The target is a LAGLIDADG homing endonuclease domain-containing protein from Sulfurihydrogenibium, and the chain modelled here may be only one of its domains.

Target sequence: MEEKQALLFYTAGLFDSGGKISFRKDQRSKTSIYLHITLKAKSQDALKPIKETFGGSLRKNRKKVYLTLTHKKARDFLKTIKDYTVSSREEIENALKLFEVKFSNQFEKERRKKVLKDVVKEFKNTKVKHGRSSVRKFVEG

The site centres on a helix near the target's N-terminus, flanked by loops and other helices. The starting design is an 84-residue minibinder that lays its first helix against this surface, with support from its second.

Starting binder sequence: MKDKKAPPELEFEDKKDKKKPRTYILRFNPDANFPLILYLLGIALAKAPDEKGTIELVSDSKEFRDHLAKLIGHLLGVKVVPPE

The predicted pose of the binder on its target:
């Protein structure tokens, strides 16, 4: 097994255990939302190999360490680990689909803004339980 | 022929002194699936309850131990050891 692939299996396990996907509003741009990913552990050492490979920012809370990835780095991270995850695969697929819609949408700025706000609210309210999510239903329907 | 290879197991060892850090022992079957072992390691490191806790990866396979040590490097709080 190659070292890069081994890191991906490890990273997928860590992500499935406590990773979080969200879409957040850019404070400077009223029309922009961005993909935001957090990995969590009790030790910087658990996240350091992941940061070295995928980038991102390490941040320490009182009891926890977080690795945060945003925008294209978050998208690329999710694309890379998707096929290695077990419980998060559908949530990752839905997030990537939403990311692609955001960047390929040619519609009016106001309509896009409303759609993105609604999708972010729906995604935020979705509790992934290793199955279909509300984000998927919203996109399909 | 003998049954399928058993999956890797996570073992939690709780000491009687509640103030001491807990040790999480992840035991691997020598014939176990390496992708699954690495995945379970990621779960274990994400869930470690405190900074002072230790995770011991116990494997009979020197090749696996050496490979994992190289991949994870010197992750603090993780030891790769042979069985006792």
């Amino acid at each position: 097994m190659e070292e890069k692939q081994a890191l991906l299996f490890y990273t997928a396990g860590l992500f499935d255990s406590g990773g979080k996907i969200s879409f957040r509003k850019d404070q400077r741009s009223k029309t922009s939302i961005y993909l935001h990913i957090t990995l969590k552990a009790k030790s910087q050492d658990a996240l350091k190999p992941i940061k070295e490979t995928f980038g991102g920012s390490l941040r320490k809370n009182r009891k926890k360490v977080y690795l945060t990835l945003t925008h294209k780095k978050a998208r690329d991270f999710l694309k890379t680990i998707k096929d290695y995850t077990v419980s998060s695969r559908e949530e990752i697929e839905n997030a990537l689909k939403l990311f692609e819609v955001k960047f390929s949408n040619q519609f009016e700025k106001e309509r896009r803004k409303k759609v993105l706000k609604d999708v972010v609210k729906e995604f935020k309210n979705t509790k992934v339980k290793h199955g279909r999510s509300s984000v998927r239903k919203f996109v399909e329907g | 022929m003998k049954d399928k290879k058993a999956p890797p197991e996570l073992e939690f060892e709780d000491k009687k002194d509640k103030k001491k850090p807990r040790t999480y022992i992840l035991r691997f079957n020598p014939d176990a699936n390496f992708p699954l072992i690495l995945y379970l390691l990621g779960i274990a490191l994400a869930k470690a309850p405190d900074e002072k806790g230790t995770i011991e990866l116990v494997s009979d396979s020197k090749e696996f131990r050496d490979h994992l040590a190289k991949l994870i490097g010197h992750l603090l709080g993780v030891k790769v050891v042979p069985p006792e």

All structures and binding effects described here come from computation, and none is a laboratory measurement. Each variant carries one or more swaps in the binder and is compared with the baseline, the best design up to that point.

## Variant 1: L71I

L71I replaces a leucine in the binder's second helix that packs against the target's A6. In the computational screen, the swap is predicted to leave binding about unchanged. I71 only grazes A6, while the binder's L45 gains contact with the target's A46. The two changes may offset each other, and the starting design remains the baseline.

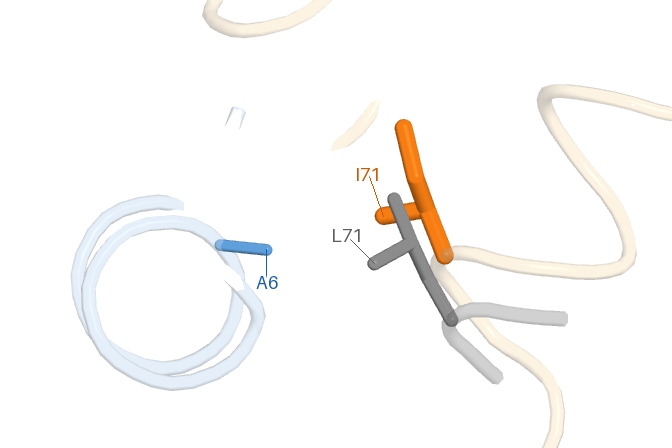
L71I near the target's A6, with the old binder overlaid on the new pose; in all close-ups the old side chain is gray, the new one orange and target residues blue. Each close-up shows one of several predicted models, with close polar atoms joined by dashes; the text counts only contacts that most of the models share.

## Variant 2: P49I

The binder's P49, in a loop after the first helix, hydrogen-bonds through its backbone to the target's K42. With P49I, predicted binding falls far below the baseline, and no reliable pose emerges. Proline restricts the backbone and may hold this loop in a shape that isoleucine does not maintain.

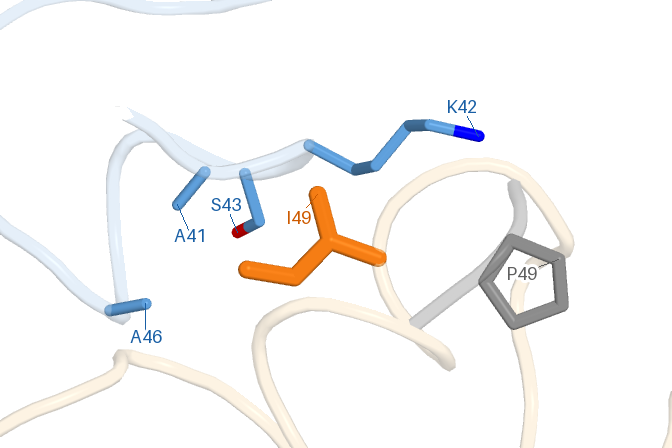
P49I overlaid on the earlier pose, beside the target's A41, K42, S43 and A46.

## Variant 3: P35G+L38F

Both swaps lie in the binder's first helix, where P35 rests on the target's M1 and F9, and L38 on M1 and A6. When P35G+L38F is introduced, binding is expected to improve, and the pair enters the baseline.

The pose shifts. G35 scarcely reaches F9, F38 packs against A6 and Y10, and the binder's L76 moves from the target's D45 to Y10. A larger aromatic group plausibly suits this nonpolar patch, and glycine may allow the helix to resettle, but neither swap can be credited alone.

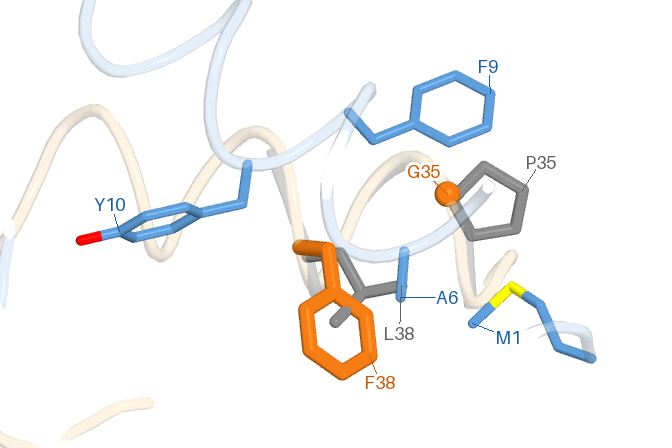
P35G+L38F with the target's M1, A6, F9 and Y10.

## Variant 4: A46K+K47F

Near the end of the binder's first helix, A46 packs against the target's L14, and K47 brushes S17. On the predictions, A46K+K47F counts as a setback for binding. Both new residues contact S17, and K46 also reaches G18, but it loses L14 and comes close to the target's K40. Repulsion between the lysines and the lost nonpolar contact are plausible costs, although F47 may also contribute.

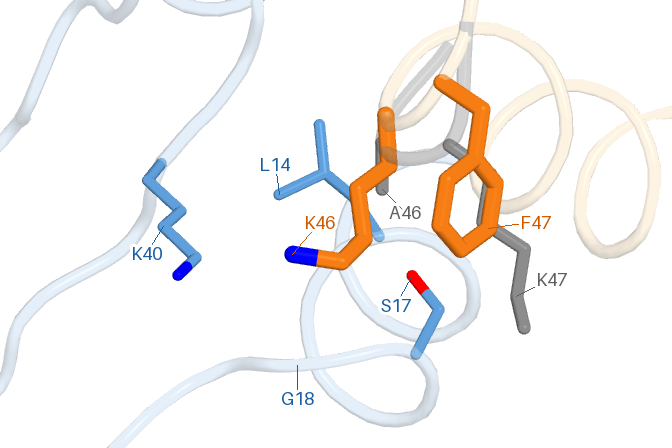
A46K+K47F with the target's L14, S17, G18 and K40.

## Variant 5: L45P

L45P replaces a leucine in the binder's first helix that lies against the target's Y10. The screen predicts much weaker binding and finds no dependable placement for the binder. Proline lacks the amide hydrogen needed within a helix, so it probably distorts the backbone as well as removing the leucine's packing.

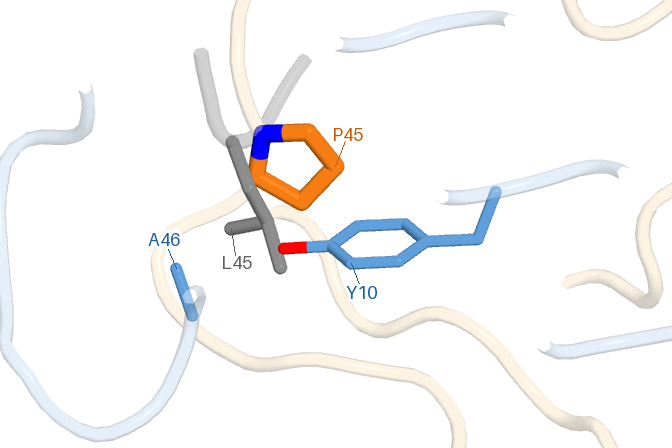
L45P with the target's Y10 and A46.

## Variant 6: P7Y

The binder's P7 sits in an N-terminal loop and has no persistent target contact. For P7Y, computed binding is roughly level with the baseline, which is retained. Y7 finds no lasting partner either, consistent with a position outside the interface. Elsewhere, the binder's I43 gains contact with the target's V135, and its L75 with Y10, to no evident benefit.

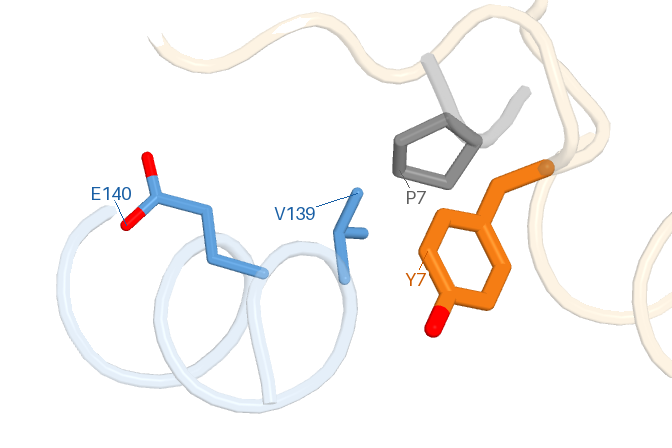
P7Y with the target's V139 and E140.

## Variant 7: G42L

G42, in the binder's first helix, lightly touches the target's Y10, G13 and L14. If G42L is introduced, binding is expected to weaken sharply. The complex cannot be modelled with confidence. The two helices probably approach so closely here that a leucine side chain would force them apart.

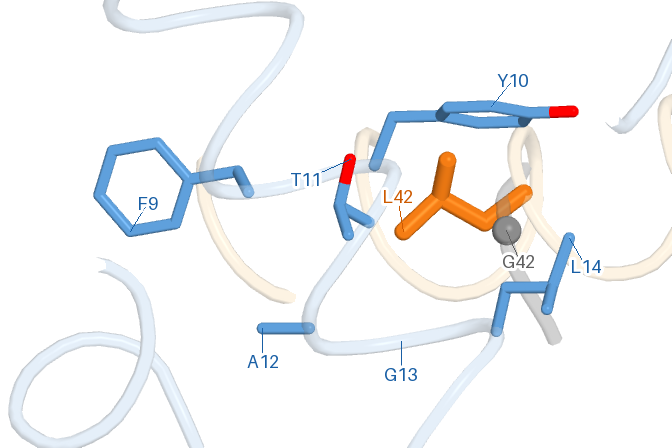
G42L overlaid on the earlier pose, beside target residues F9 through L14.

## Variant 8: G42T

G42T puts a small polar residue in place of the same binder glycine, opposite the target's Y10, G13 and L14. It ranks as a large loss in predicted binding, again without a trustworthy pose. That two chemically different replacements fare alike suggests a shortage of space, with even threonine too bulky.

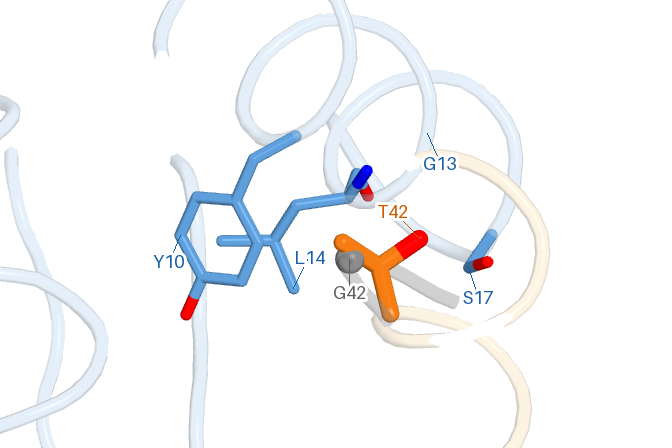
G42T with the target's Y10, G13, L14 and S17.

## Variant 9: L36I+F38R

In the binder's first helix, L36 contacts the target's F138, while F38 lies on A6 and Y10. The screen predicts that L36I+F38R greatly weakens binding, and it settles on no clear arrangement of the two proteins. Arginine brings charge to a largely nonpolar patch, and β-branched isoleucine is less suited to a helix than leucine. Either or both could be responsible.

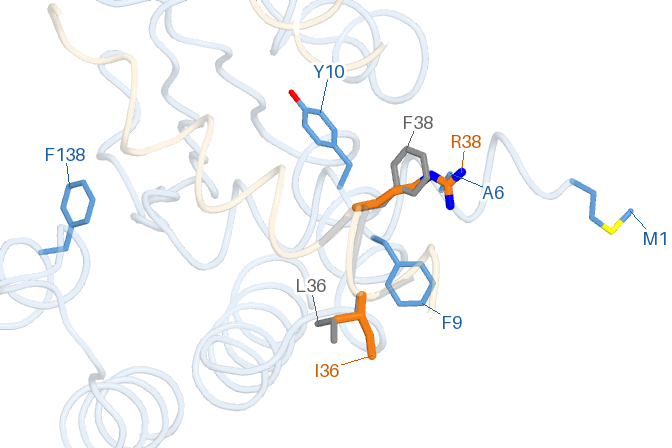
L36I+F38R with the target's M1, A6, F9, Y10 and F138.

## Variant 10: Y39K

The binder's Y39, also in the first helix, packs against the target's A12, G13, D16, V86 and F138, and hydrogen-bonds to D16. With Y39K, modelled binding drops below the baseline.

K39 lies against F9 and G13 and bonds to the backbone of Y84, forming no salt bridge with D16 despite their opposite charges. The binder's F34 and F38 gain contact with F9, and its L75 with Y10. These additions apparently do not compensate for losing a ring that fits the recess and engages D16.

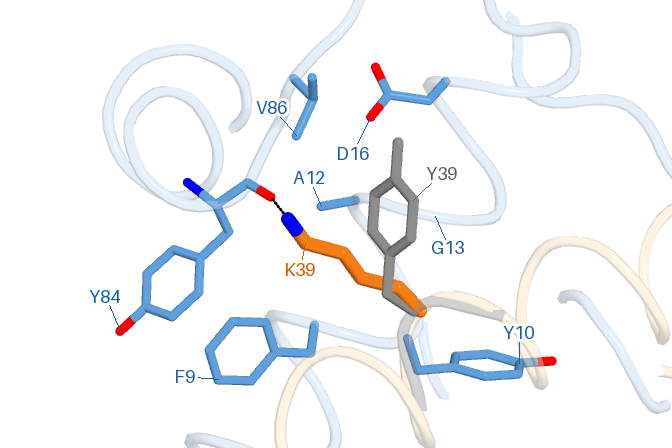
Y39K with the target's F9, Y10, A12, G13, D16, Y84 and V86.

## Variant 11: Y39H

Y39H replaces the same binder tyrosine, which bonds to the target's D16 and packs among A12, G13, V86 and F138. Once it is introduced, binding is expected to strengthen, so it joins the baseline.

H39 gives up F138 but keeps the other contacts, including the hydrogen bond, and the binder's F38 gains contact with the target's F9. Histidine preserves the polar ring that lysine lacks, and its smaller size may let the helix sit more comfortably.

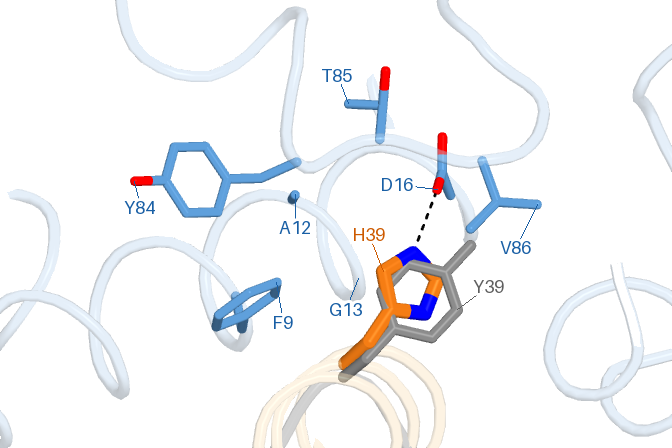
Y39H with the target's F9, A12, G13, D16, Y84, T85 and V86.

## Variant 12: L40P+A48G

The binder's L40 packs against the target's V135 from within the first helix, and A48, in the following loop, skims K42 and S43. L40P+A48G is judged a severe loss for predicted binding and yields no credible pose. A mid-helix proline is the likelier cause, but glycine could also loosen the loop, and the effects are not separated.

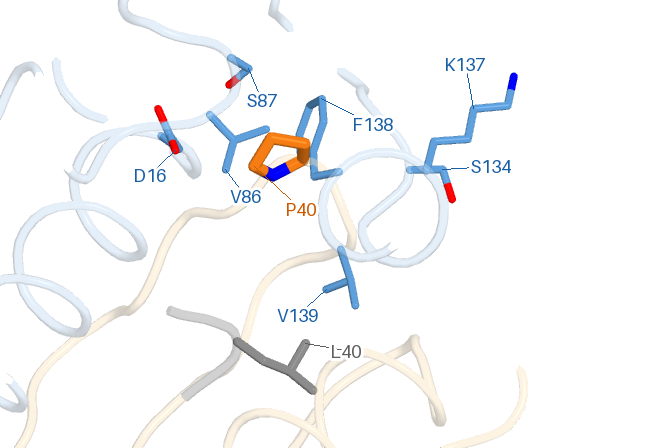
L40P overlaid on the earlier pose, with target residues including D16, V86, S134 and F138.

## Variant 13: F38Y

F38Y adds a hydroxyl to the binder ring that, in the current baseline, rests on the target's A6 and F9. In the screen, it is predicted to weaken binding substantially, and the binder's placement becomes uncertain. The hydroxyl may lack room or be buried without a hydrogen-bond partner. A preference for nonpolar residues would also fit the leucine and arginine seen here earlier.

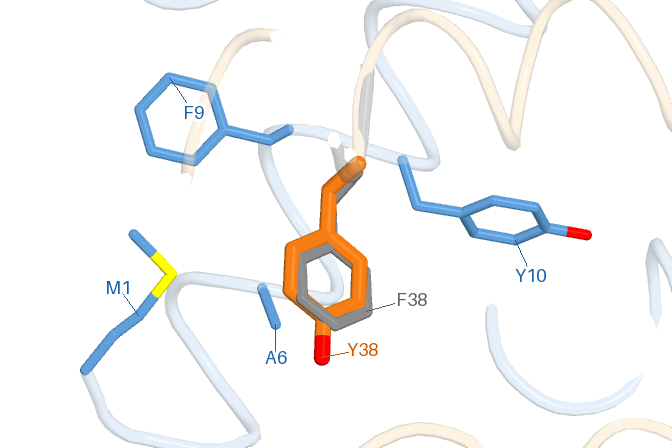
F38Y with the target's M1, A6, F9 and Y10.

## Variant 14: L26F

L26 lies in the binder's second strand and has no regular contact with the target. For L26F, computed binding rises above the baseline, and the swap is carried forward. F26 also stays clear of the target, so the contacts do not explain the gain. Better packing within the binder is one possibility.

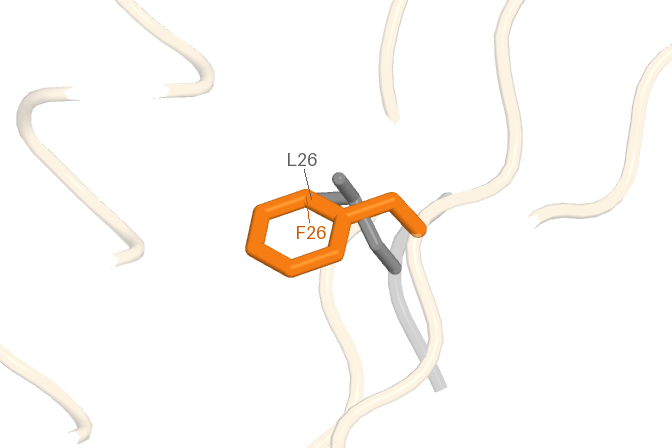
L26F, with no target residue close enough to be drawn.

## Variant 15: K47N

At the end of the binder's first helix, K47 now packs against the target's S17. If K47N is introduced, binding is expected to weaken. N47 hydrogen-bonds to S17, and the binder's backbone at positions 46 and 47 bonds to the target's K42. These new bonds do not account for the decline, though lost lysine packing or asparagine's lower helix propensity might outweigh them.

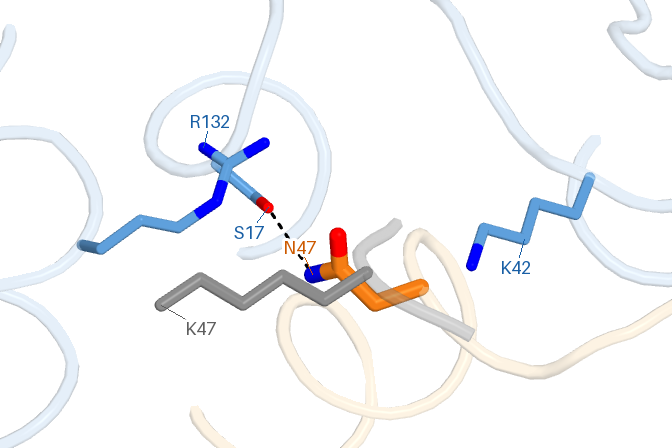
K47N with the target's S17, K42 and R132.

## Variant 16: I43A

From the binder's first helix, I43 contacts the target's G13, S17, V135 and F138. I43A ranks as a gain in predicted binding and is added to the baseline.

A43 loses V135 and F138 but still packs against G13. Its backbone now hydrogen-bonds to the G13 backbone and to S17, and the binder's K47 bonds to the S17 backbone. The smaller side chain probably lets the helices draw together, consistent with the apparent crowding at position 42.

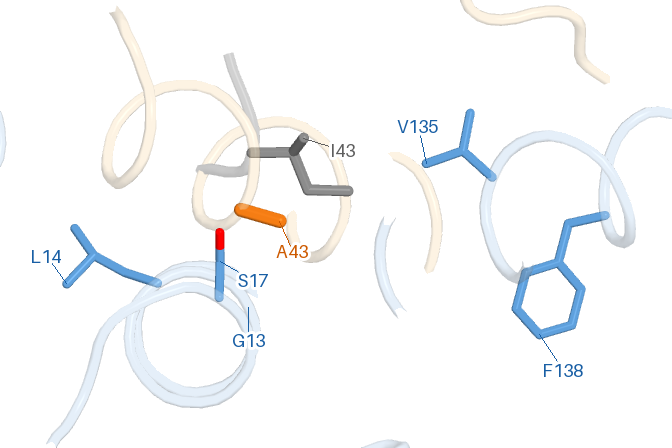
I43A with the target's G13, L14, S17, V135 and F138.

## Variant 17: K4M

K4, in the binder's N-terminal loop, has no stable target contact. The screen predicts that K4M weakens binding, so it is not kept. M4 makes no stable contact either. The binder's F34 and F38 lose the target's M1 and its E51 loses S43, while its H67 and L71 gain contact with E2. This rearrangement may be the cost, but its link to the swap is unclear.

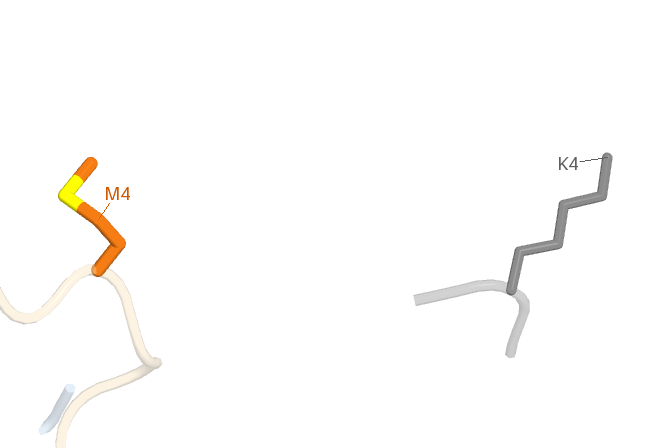
K4M with the old binder overlaid on the new pose and no target residue close enough to be drawn.

## What the target wants from a binder

The best design is variant 16, which carries L26F+P35G+L38F+Y39H+I43A. Its predicted binding is far better than that of the starting design, and its interface is modelled with confidence.

Final binder sequence: MKDKKAPPELEFEDKKDKKKPRTYIFRFNPDANFGLIFHLLGAALAKAPDEKGTIELVSDSKEFRDHLAKLIGHLLGVKVVPPE

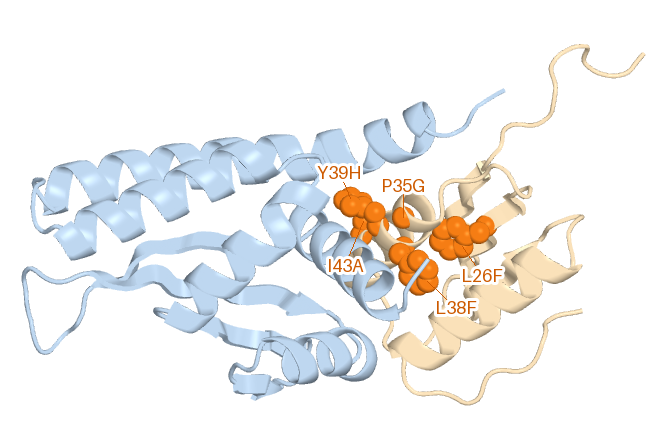
The final complex, with the target pale blue, the binder pale orange and side chains that differ from the start as orange spheres.

The predictions favor an unbroken first helix that fits closely against the target's N-terminal helix. Binder position 38 suits a nonpolar residue, here phenylalanine against the target's M1, A6, F9 and Y10. Position 39 suits a polar ring that can bond to D16, with histidine preferred to tyrosine. Where the helices meet at the target's G13, the models favor glycine at binder position 42 and alanine at 43.

Around this centre, the binder's L41, L45, L75 and L76 pack on the target's Y10, its A46 meets L14, and its L36 and L40 reach F138 and V135, respectively. Lysine at 47, which engages S17, and proline at 49 fare better than the alternatives tried. F26 helps without touching the target, whereas G35 is supported only in combination with F38.

The predictions argue against proline in the body of the first helix, added bulk at 42, a hydroxyl on the ring at 38 and lysine at 39. Arginine at 38 and lysine at 46 are also suspect, although each appears only in a paired swap. Overall, the models favor a close, well-shaped fit over simply adding contacts.